# Residue replacements in a nanobody against a phosphoribosyltransferase domain

The target is a phosphoribosyltransferase domain-containing protein from the Patescibacteria group.

Target sequence: MLEYFGLKICGLTRKLPLIPISKNTKIASFNILGDAELTEKVATELSKRLKKYKFDYLVGPEVKVVPLIHELATKLRHKKYVICRKSVKPYMASPTILKPLSHFPKHVRPLVIDGADKEMLSGKKVVIVDDVVSTGVTIRMIKYLMDKIGAKVVATVAIIRQGEKQFDEIENFIYLAELPIFKETTI

Starting nanobody, numbered sequentially: QVQLQESGGGLVQAGGSLRLSCAASGRTSGIKAMGWFRQAPGKEREFVAAVFLSSGSTYNADSVKGRFTISRDNAKNTVSLQMNSLKPEDTAVYYCAASPFLHTYPSDDQYWGQGTQVTVSS

The predicted pose of the binder on its target:
């Protein structure tokens, strides 16, 4: 039997299943993929929150956040945005690859952008977009990739901040809701 | 269809403890979570703590973390809130809530008790 957390966000409600992440800890599992209604509402709200920043492009990881980045780019009247891929793809002429650091969790994949995206982003201001930020590893990797190609990250946005872990160097972090971590205290 | 009966409120000095209890009766088969909200005068009802009845998994609001402990007794369809190290800021009417989903905000699918007053004096 699944347990559900009721999330209220952007005037909408969603029921999120609890998923174990350790023996005595569960999280509410958030997945925006396929949710057109919530994606539109989140993009509207994030576009408002981003008005105070001057920047050129949105950047984010594949896959689940891509519809949100697209909708947000449209609301900001941006003509292009960049998606960091998890592997080199056949269409890439001049890929830039960032491998995860050895102390990162084993499941963390590389980030890859093509040379055309590198050329477009170099010397520009960017905002990082992700759906859920818990450990911040993905955000740190995108930040490092942007530094490497000469792009300046001016803000980071997410739908959800999950857990109590302090984000260390995520400057100008904007998020719309927090999701709890659930602890088993009774035996 | 669901009735909630709170007990255990009262007057206590700062630093003291109280234990609230809430018993659910009626058509309880759809109730999967129970918990507590509170409302101080002139403020909105705010989340305090909740527990999933099946697993016993809990969540506490930041303002009460480390001081309050929610627990359940499924045999009696009850939950309890042990409130330690009470502060004057904890003064409020405490409402039991029961629902099919765990919420940290007031929601239309929650059943509510009538509330029990907790007053913490200096």
């Amino acid at each position: 039997m699944l347990e559900y957390f009721g999330l209220k966000i952007c005037g909408l409600t969603r029921k999120l299943p609890l998923i174990p992440i350790s023996k005595n800890t569960k999280i509410a599992s958030f997945n925006i993929l396929g949710d057109a209604e919530l994606t539109e509402k989140v993009a509207t709200e994030l576009s408002k929150r981003l008005k105070k920043y001057k920047f050129d492009y949105l950047v984010g990881p594949e896959v689940k956040v891509v519809p949100l980045i697209h909708e947000l780019a449209t609301k900001l009247r941006h003509k292009k945005y960049v998606i960091c891929r998890k592997s080199v793809k056949p269409y890439m002429a001049s890929p830039t690859i960032l491998k995860p650091l050895s102390h990162f969790p084993k499941h963390v994949r590389p980030l890859v952008i093509d040379g055309a995206d590198k050329e477009m982003l170099s010397g520009k201001k960017v905002v990082i977009v992700d759906d859920v930020v818990s450990t911040g590893v993905t955000i740190r990797m995108i930040k490092y990739l942007m530094d490497k190609i000469g792009a300046k990250v001016v803000a980071t946005v997410a739908i959800i901040r999950q857990g109590e872990k302090q984000f260390d160097e995520i400057e100008n972090f904007i998020y719309l809701a927090e999701l709890p971590i659930f602890k088993e205290t009774t035996i | 269809q669901v009735q909630l009966q709170e007990s255990g409120g009262g007057l206590v000095q700062a630093g003291g403890s109280l234990r609230l209890s809430c018993a659910a009766s009626g058509r309880t088969s759809g109730i999967k979570a129970m918990g507590w909200f509170r409302q101080a005068p002139g403020k909105e009802r705010e989340f305090v703590a909740a527990v999933f009845l099946s697993s016993g998994s809990t969540y506490n609001a930041d303002s009460v973390k480390g001081r309050f402990t929610i627990s359940r007794d499924n045999a009696k369809n009850t939950v309890s809130l042990q409130m330690n190290s009470l502060k004057p800021e904890d003064t409020a009417v405490y409402y039991c809530a029961a629902s099919p989903f765990l919420h940290t905000y007031p929601s239309d699918d929650q059943y509510w008790g009538q509330g029990t007053q907790v007053t913490v004096s200096s």

Every structure and binding outcome here is computed, and none is measured.

## F101T+H103P

Does F101T+H103P bring any predicted binding benefit?

Result: None, it is a large liability. In the reference, initially the starting nanobody, CDR3's Phe101 rests against target Tyr4 and Lys15, while His103 grazes target Gly6. The mutant has no reliable pose. Losing the aromatic ring or constraining the loop with proline could each be responsible.

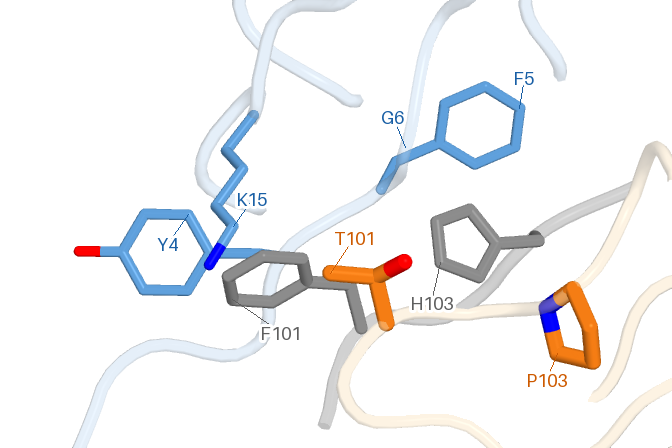
F101T+H103P near target Tyr4, Phe5, Gly6 and Lys15, with old side chains gray, new ones orange and target residues blue. Dashes in these pictures mark polar contacts in a single prediction; the text goes by what most predictions agree on, which may be fewer bonds.

## Y105P

Is the Y105P mutant likely to gain or lose affinity?

Result: It is predicted to lose affinity. CDR3's Tyr105 lies against target Gly6, Leu7 and Lys8, whereas proline makes no lasting contact. New packing by binder Asp62 and His103 apparently cannot make up for the ring.

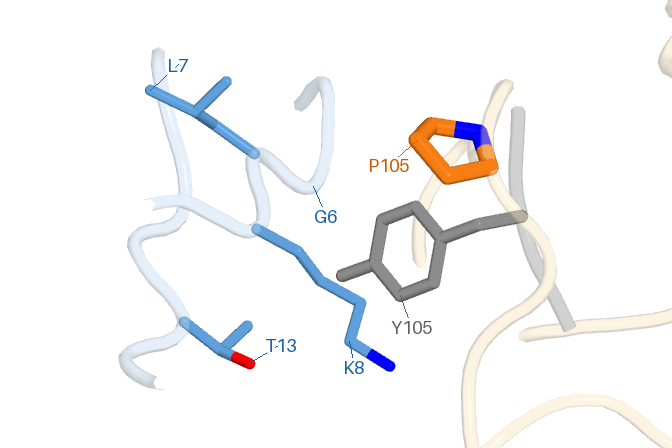
Y105P near target Gly6, Leu7 and Lys8.

## L102N

Is L102N a predicted upgrade?

Result: No, a large downgrade. CDR3's Leu102 forms backbone-to-backbone hydrogen bonds with target Tyr4 and Gly6, and its side chain meets target Phe5 and Phe182. With asparagine, no convincing pose emerges. Its polar amide may fit poorly beside those rings.

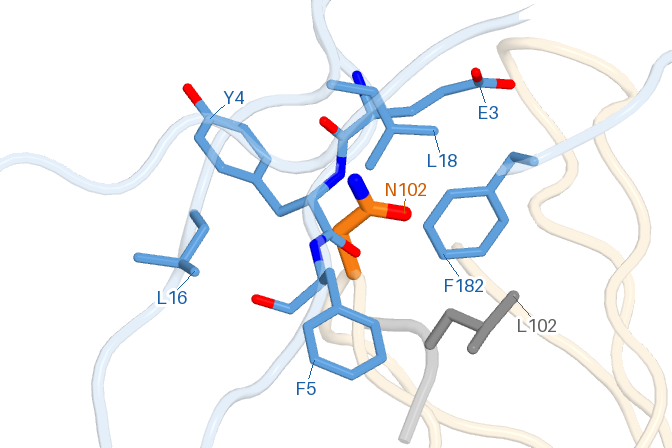
L102N laid onto the earlier pose, near target Tyr4, Phe5 and Phe182.

## S57Y

Does the model find any binding benefit from S57Y?

Result: Yes, a predicted benefit. CDR2's Ser57 only brushes the target. Tyrosine packs against target Asn24, Thr25, Lys26, Phe182, Lys183 and Glu184, and hydrogen-bonds to the Lys23 backbone. Its ring appears to fill space that serine leaves empty. This mutant becomes the reference.

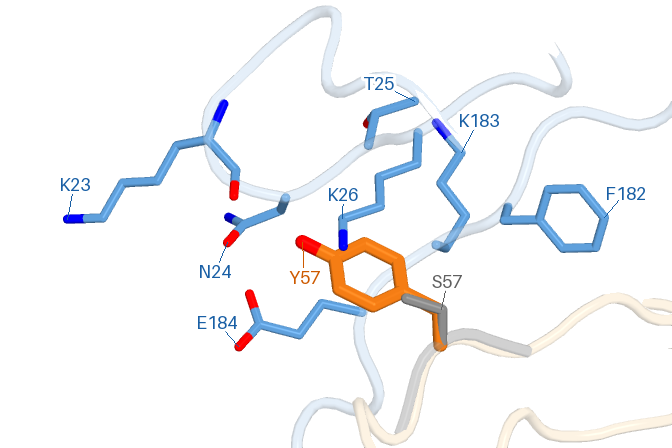
S57Y among target Lys23 to Lys26 and Phe182 to Glu184.

## K32N+F101V

Should K32N+F101V raise or lower affinity?

Result: Affinity is expected to rise. Binder position 32, in CDR1, has no stable target contact before or after. Val101 keeps the contacts with target Tyr4 and Lys15 and adds Phe5, so a compact hydrophobic group may fit well here. Neither replacement can be credited alone, and both enter the reference.

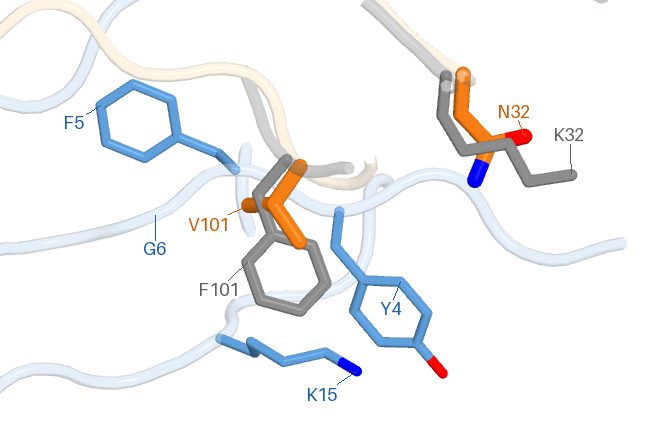
K32N+F101V, with target Tyr4, Phe5 and Lys15.

## S54Q

Is S54Q an upgrade in the prediction?

Result: No, more of a sidegrade. CDR2's Ser54 skims target Glu3, and glutamine gains a hydrogen bond to it involving backbone. Such a bond may merely replace one to water. The reference keeps serine.

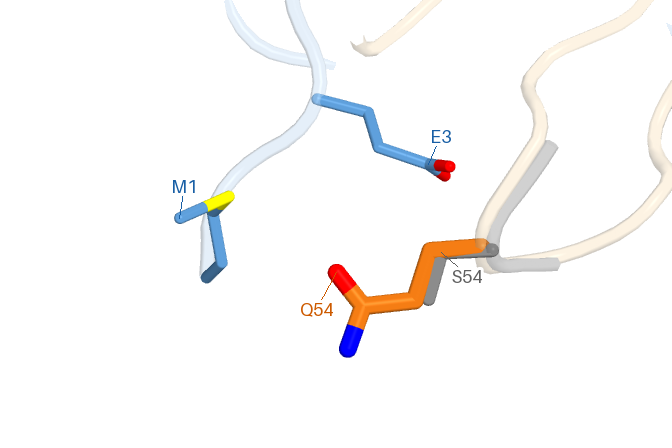
S54Q near target Met1 and Glu3.

## S54R+Y59L

Is any binding benefit expected from S54R+Y59L?

Result: No predicted benefit, and no harm. Binder Arg54 only grazes target Met1 and Glu3, forming no salt bridge. In CDR2, Leu59 covers target Pro180 and Phe182 as Tyr59 does, suggesting that hydrophobic bulk suffices. Binder Gly56 gains a backbone hydrogen bond with target Thr185, but the reference stands.

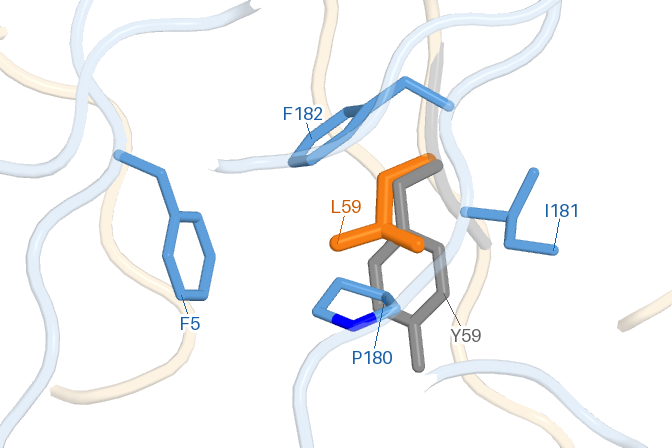
Y59L near target Phe5, Pro180 and Phe182.

## G56Q+Y57W

Is G56Q+Y57W likely to gain or lose affinity?

Result: A loss is predicted. Binder Gln56 bonds backbone to backbone with target Thr185, which Gly56 only brushes. Trp57 keeps tyrosine's packing but loses the hydrogen bond to target Lys23. Binder Ser55 and Thr58 also each lose a hydrogen bond, to target Glu3 and Lys183 respectively. The added bulk may nudge CDR2 out of place.

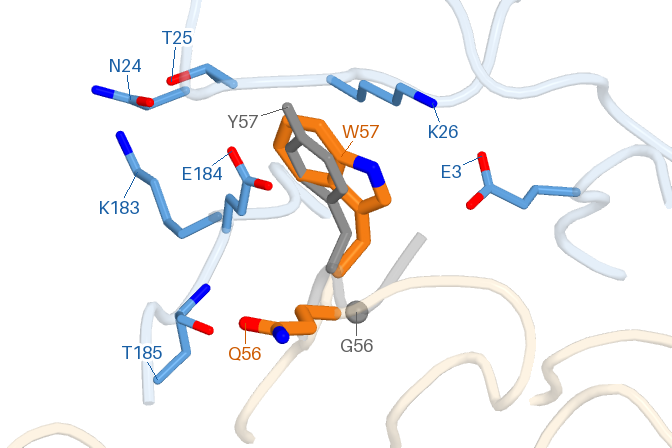
G56Q+Y57W near target Asn24 to Lys26 and Lys183 to Thr185.

## T58S

Does T58S model as an upgrade?

Result: No, a sidegrade. CDR2's Thr58 hydrogen-bonds to the backbone of target Lys183 through both its backbone and its side chain. Serine keeps the backbone pairing, probably the part that matters, and hydrogen-bonds to target Thr185 as well. Threonine stays.

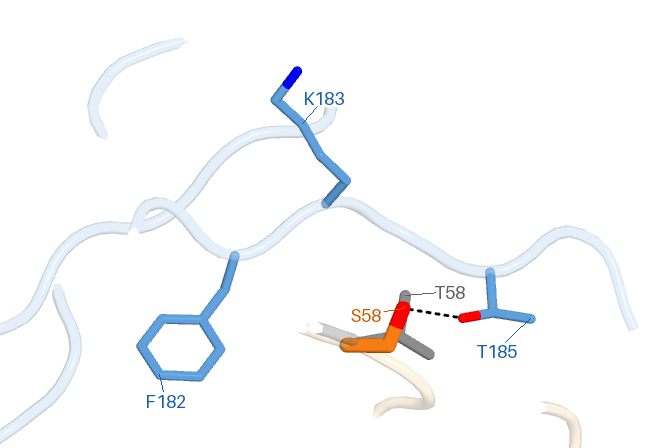
T58S near target Lys183 and Thr185.

## Y59L+L102W

Does Y59L+L102W offer any binding benefit?

Result: None, it is predicted to be a large liability. Binder Leu59 retains target Pro180 and Phe182 and adds Phe5. Trp102 still meets target Phe5 and Gly6, but loses the Tyr4 backbone bond and the Phe182 contact. Since Y59L was tolerated alongside S54R, the bulky tryptophan is the likelier cause.

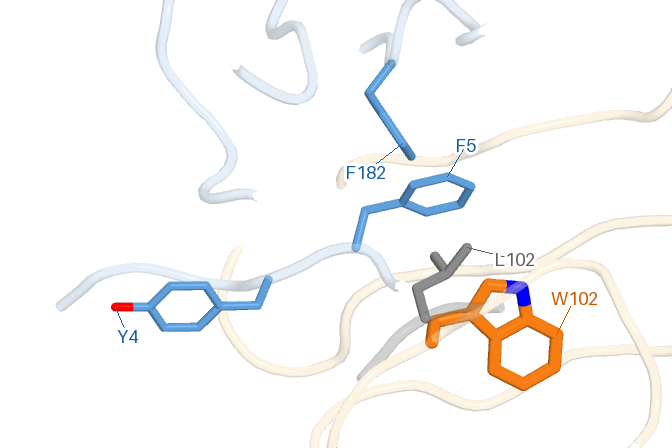
L102W near target Tyr4, Phe5 and Phe182.

## Y59K+V101A

Which way should affinity move with Y59K+V101A?

Result: Down, by prediction, and the nanobody docks differently. Binder Lys59 trades packing on target Pro180 and Phe182 for a salt bridge with Glu178, close to the like-charged Arg161. Ala101 keeps target Phe5 but loses Tyr4 and Lys15. Both replacements remove hydrophobic surface, which may unseat the original pose.

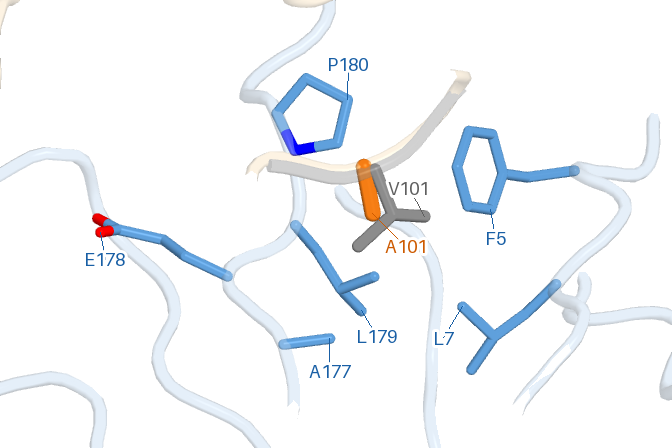
V101A, with the old binder laid onto the new pose, near target Phe5, Leu7 and Pro180.

## F52M+Y57E

Is F52M+Y57E a predicted upgrade?

Result: No, a downgrade, again with a changed pose. CDR2's Phe52 contacts target Glu3, Tyr4, Leu18 and Phe182, while Met52 lands on Glu178 and Pro180. Binder Glu57 leaves tyrosine's site and forms a salt bridge with target Arg161, near the like-charged Glu178. The aromatic rings probably help hold CDR2 in place.

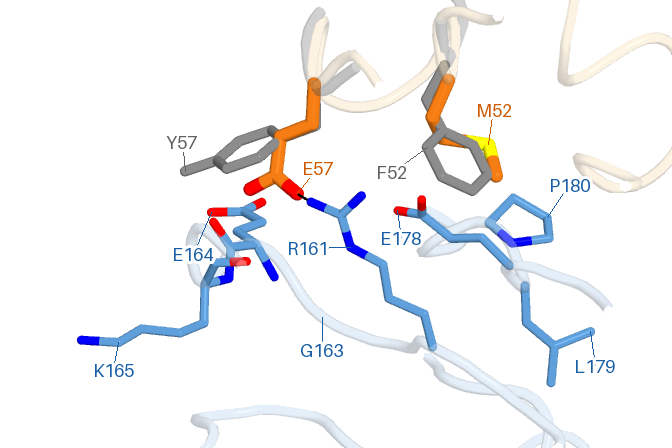
F52M+Y57E, with the old binder laid onto the new pose, near target Arg161, Glu178 and Pro180.

## T58V

Is there any binding benefit from T58V?

Result: Neither benefit nor harm is predicted. Binder Val58 lacks threonine's hydroxyl bond, yet keeps the backbone pairing with target Lys183 and the packing on Thr185. The hydroxyl looks dispensable. The reference is unchanged.

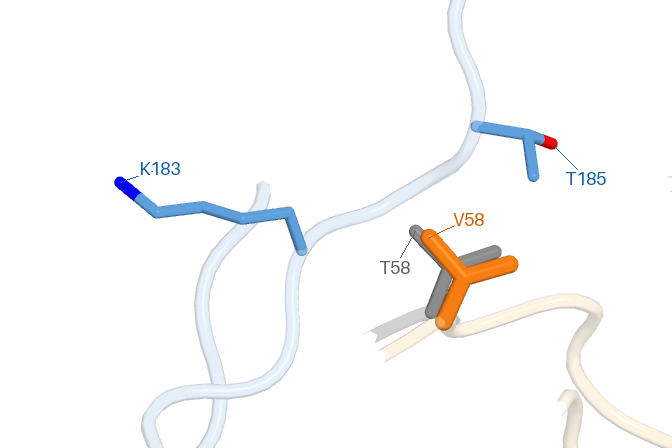
T58V near target Lys183 and Thr185.

## V101M

Is V101M likely to gain or lose affinity?

Result: Likely neither, as predicted affinity holds. Binder Met101 keeps target Tyr4 and Lys15 and exchanges Phe5 for Gly6. The site seems to accept more than one hydrophobic shape. Valine stays.

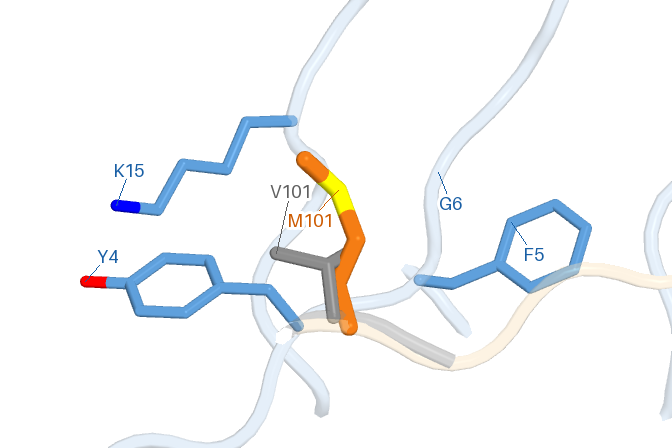
V101M near target Tyr4, Phe5, Gly6 and Lys15.

## Y57E+T58W

Does Y57E+T58W compute as an upgrade?

Result: No, a large downgrade, with no dependable pose. Glutamate removes binder Tyr57's broad packing and its bond to target Lys23, while tryptophan may crowd Thr58's backbone pairing with target Lys183. Their shares cannot be separated.

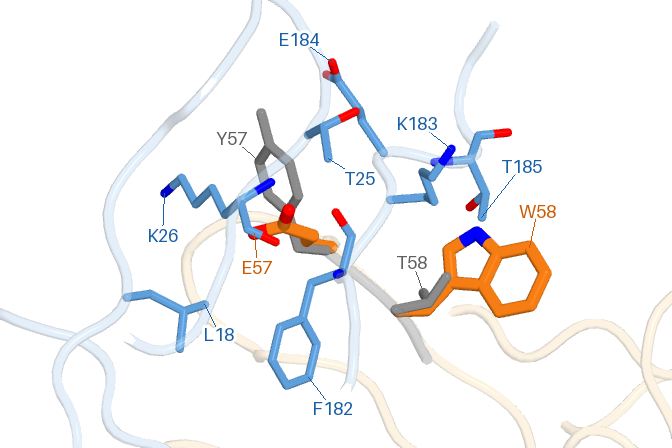
Y57E+T58W laid onto the earlier pose, near target Lys26 and Phe182 to Thr185.

## F52V+Y57L

Does F52V+Y57L yield any binding benefit?

Result: None, it is a large predicted liability. Binder Val52 reaches only target Glu3, giving up Tyr4, Leu18 and Phe182. Leu57 loses target Lys23, Asn24 and Thr25, and Val101 loses target Phe5, although binder Ser54 and Gly56 gain hydrogen bonds. Hydrophobicity without the reach of the rings seems insufficient.

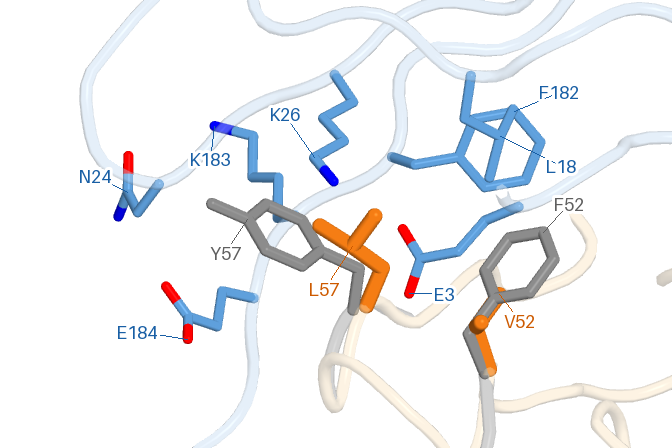
F52V+Y57L near target Glu3, Leu18, Lys26 and Phe182.

## T58I

Should T58I gain or lose affinity?

Result: Neither, according to the model. Binder Ile58 drops threonine's side-chain contacts with target Lys183 and Thr185 but preserves the backbone pairing, which again appears sufficient. The reference keeps threonine.

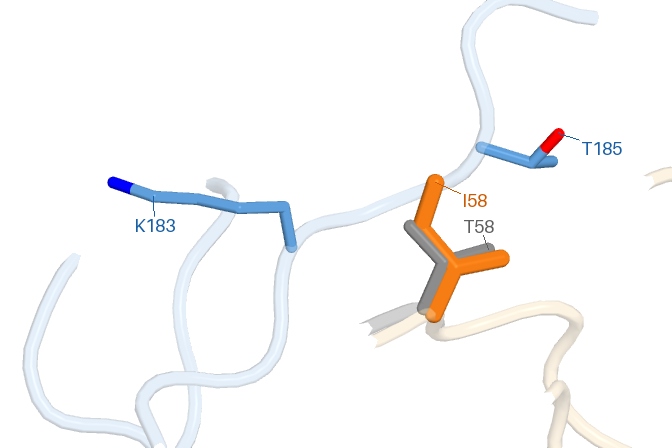
T58I near target Lys183 and Thr185.

## S54Q+L102S

Is S54Q+L102S a predicted upgrade?

Result: Yes, an upgrade, and the new reference. Binder Gln54 hydrogen-bonds to and packs against target Glu3. Ser102 gives up leucine's packing on target Phe5 and Phe182 but keeps the backbone bonds to Tyr4 and Gly6. Binder Tyr59 now reaches target Phe5, while Thr58 loses its side-chain bond to target Lys183.

S54Q alone was neutral, which points to L102S or the combination. Serine's small size may let the backbones pair comfortably, though the contacts do not explain why asparagine fared so differently.

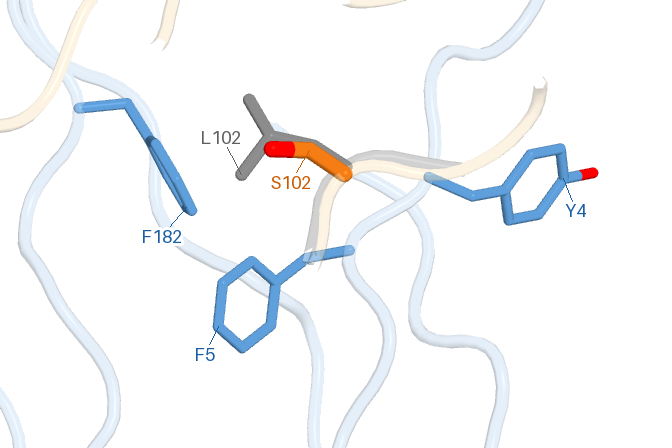
L102S near target Tyr4, Phe5 and Phe182.

## What this target wants from a binder

The best design carries K32N+S54Q+S57Y+F101V+L102S. It has a confidently modelled interface and is predicted to bind far better than the starting nanobody.

Final sequence: QVQLQESGGGLVQAGGSLRLSCAASGRTSGINAMGWFRQAPGKEREFVAAVFLQSGYTYNADSVKGRFTISRDNAKNTVSLQMNSLKPEDTAVYYCAASPVSHTYPSDDQYWGQGTQVTVSS

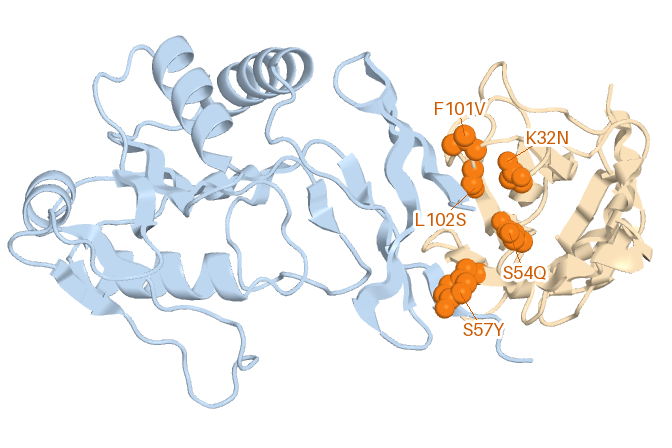
The final complex, with the target pale blue, the binder pale orange and side chains that differ from the start as orange spheres.

The predictions favor backbone pairing with two target strands: binder position 102 with Tyr4 and Gly6, and position 58 with Lys183. Serine or leucine preserves the first. Threonine, serine, valine and isoleucine serve about equally for the second.

Around these bonds, they favor aromatic binder residues: Phe52 against target Tyr4, Leu18 and Phe182, Tyr57 bridging the target segments around Thr25 and Lys183, and Tyr105 beside target Lys8. Binder positions 59 and 101 suit hydrophobic side chains, such as tyrosine or leucine at 59 and valine or methionine at 101. Binder Gln54 and Ser55 supply hydrogen bonds to target Glu3, and framework Lys65 forms a salt bridge with target Glu164.

The predictions disfavor asparagine at binder position 102 and proline at 105. With less certainty, because these came in pairs, they also disfavor tryptophan at 57, 58 or 102, proline at 103, charges at 57 or 59, alanine at 101, and losing the rings at 52 and 57.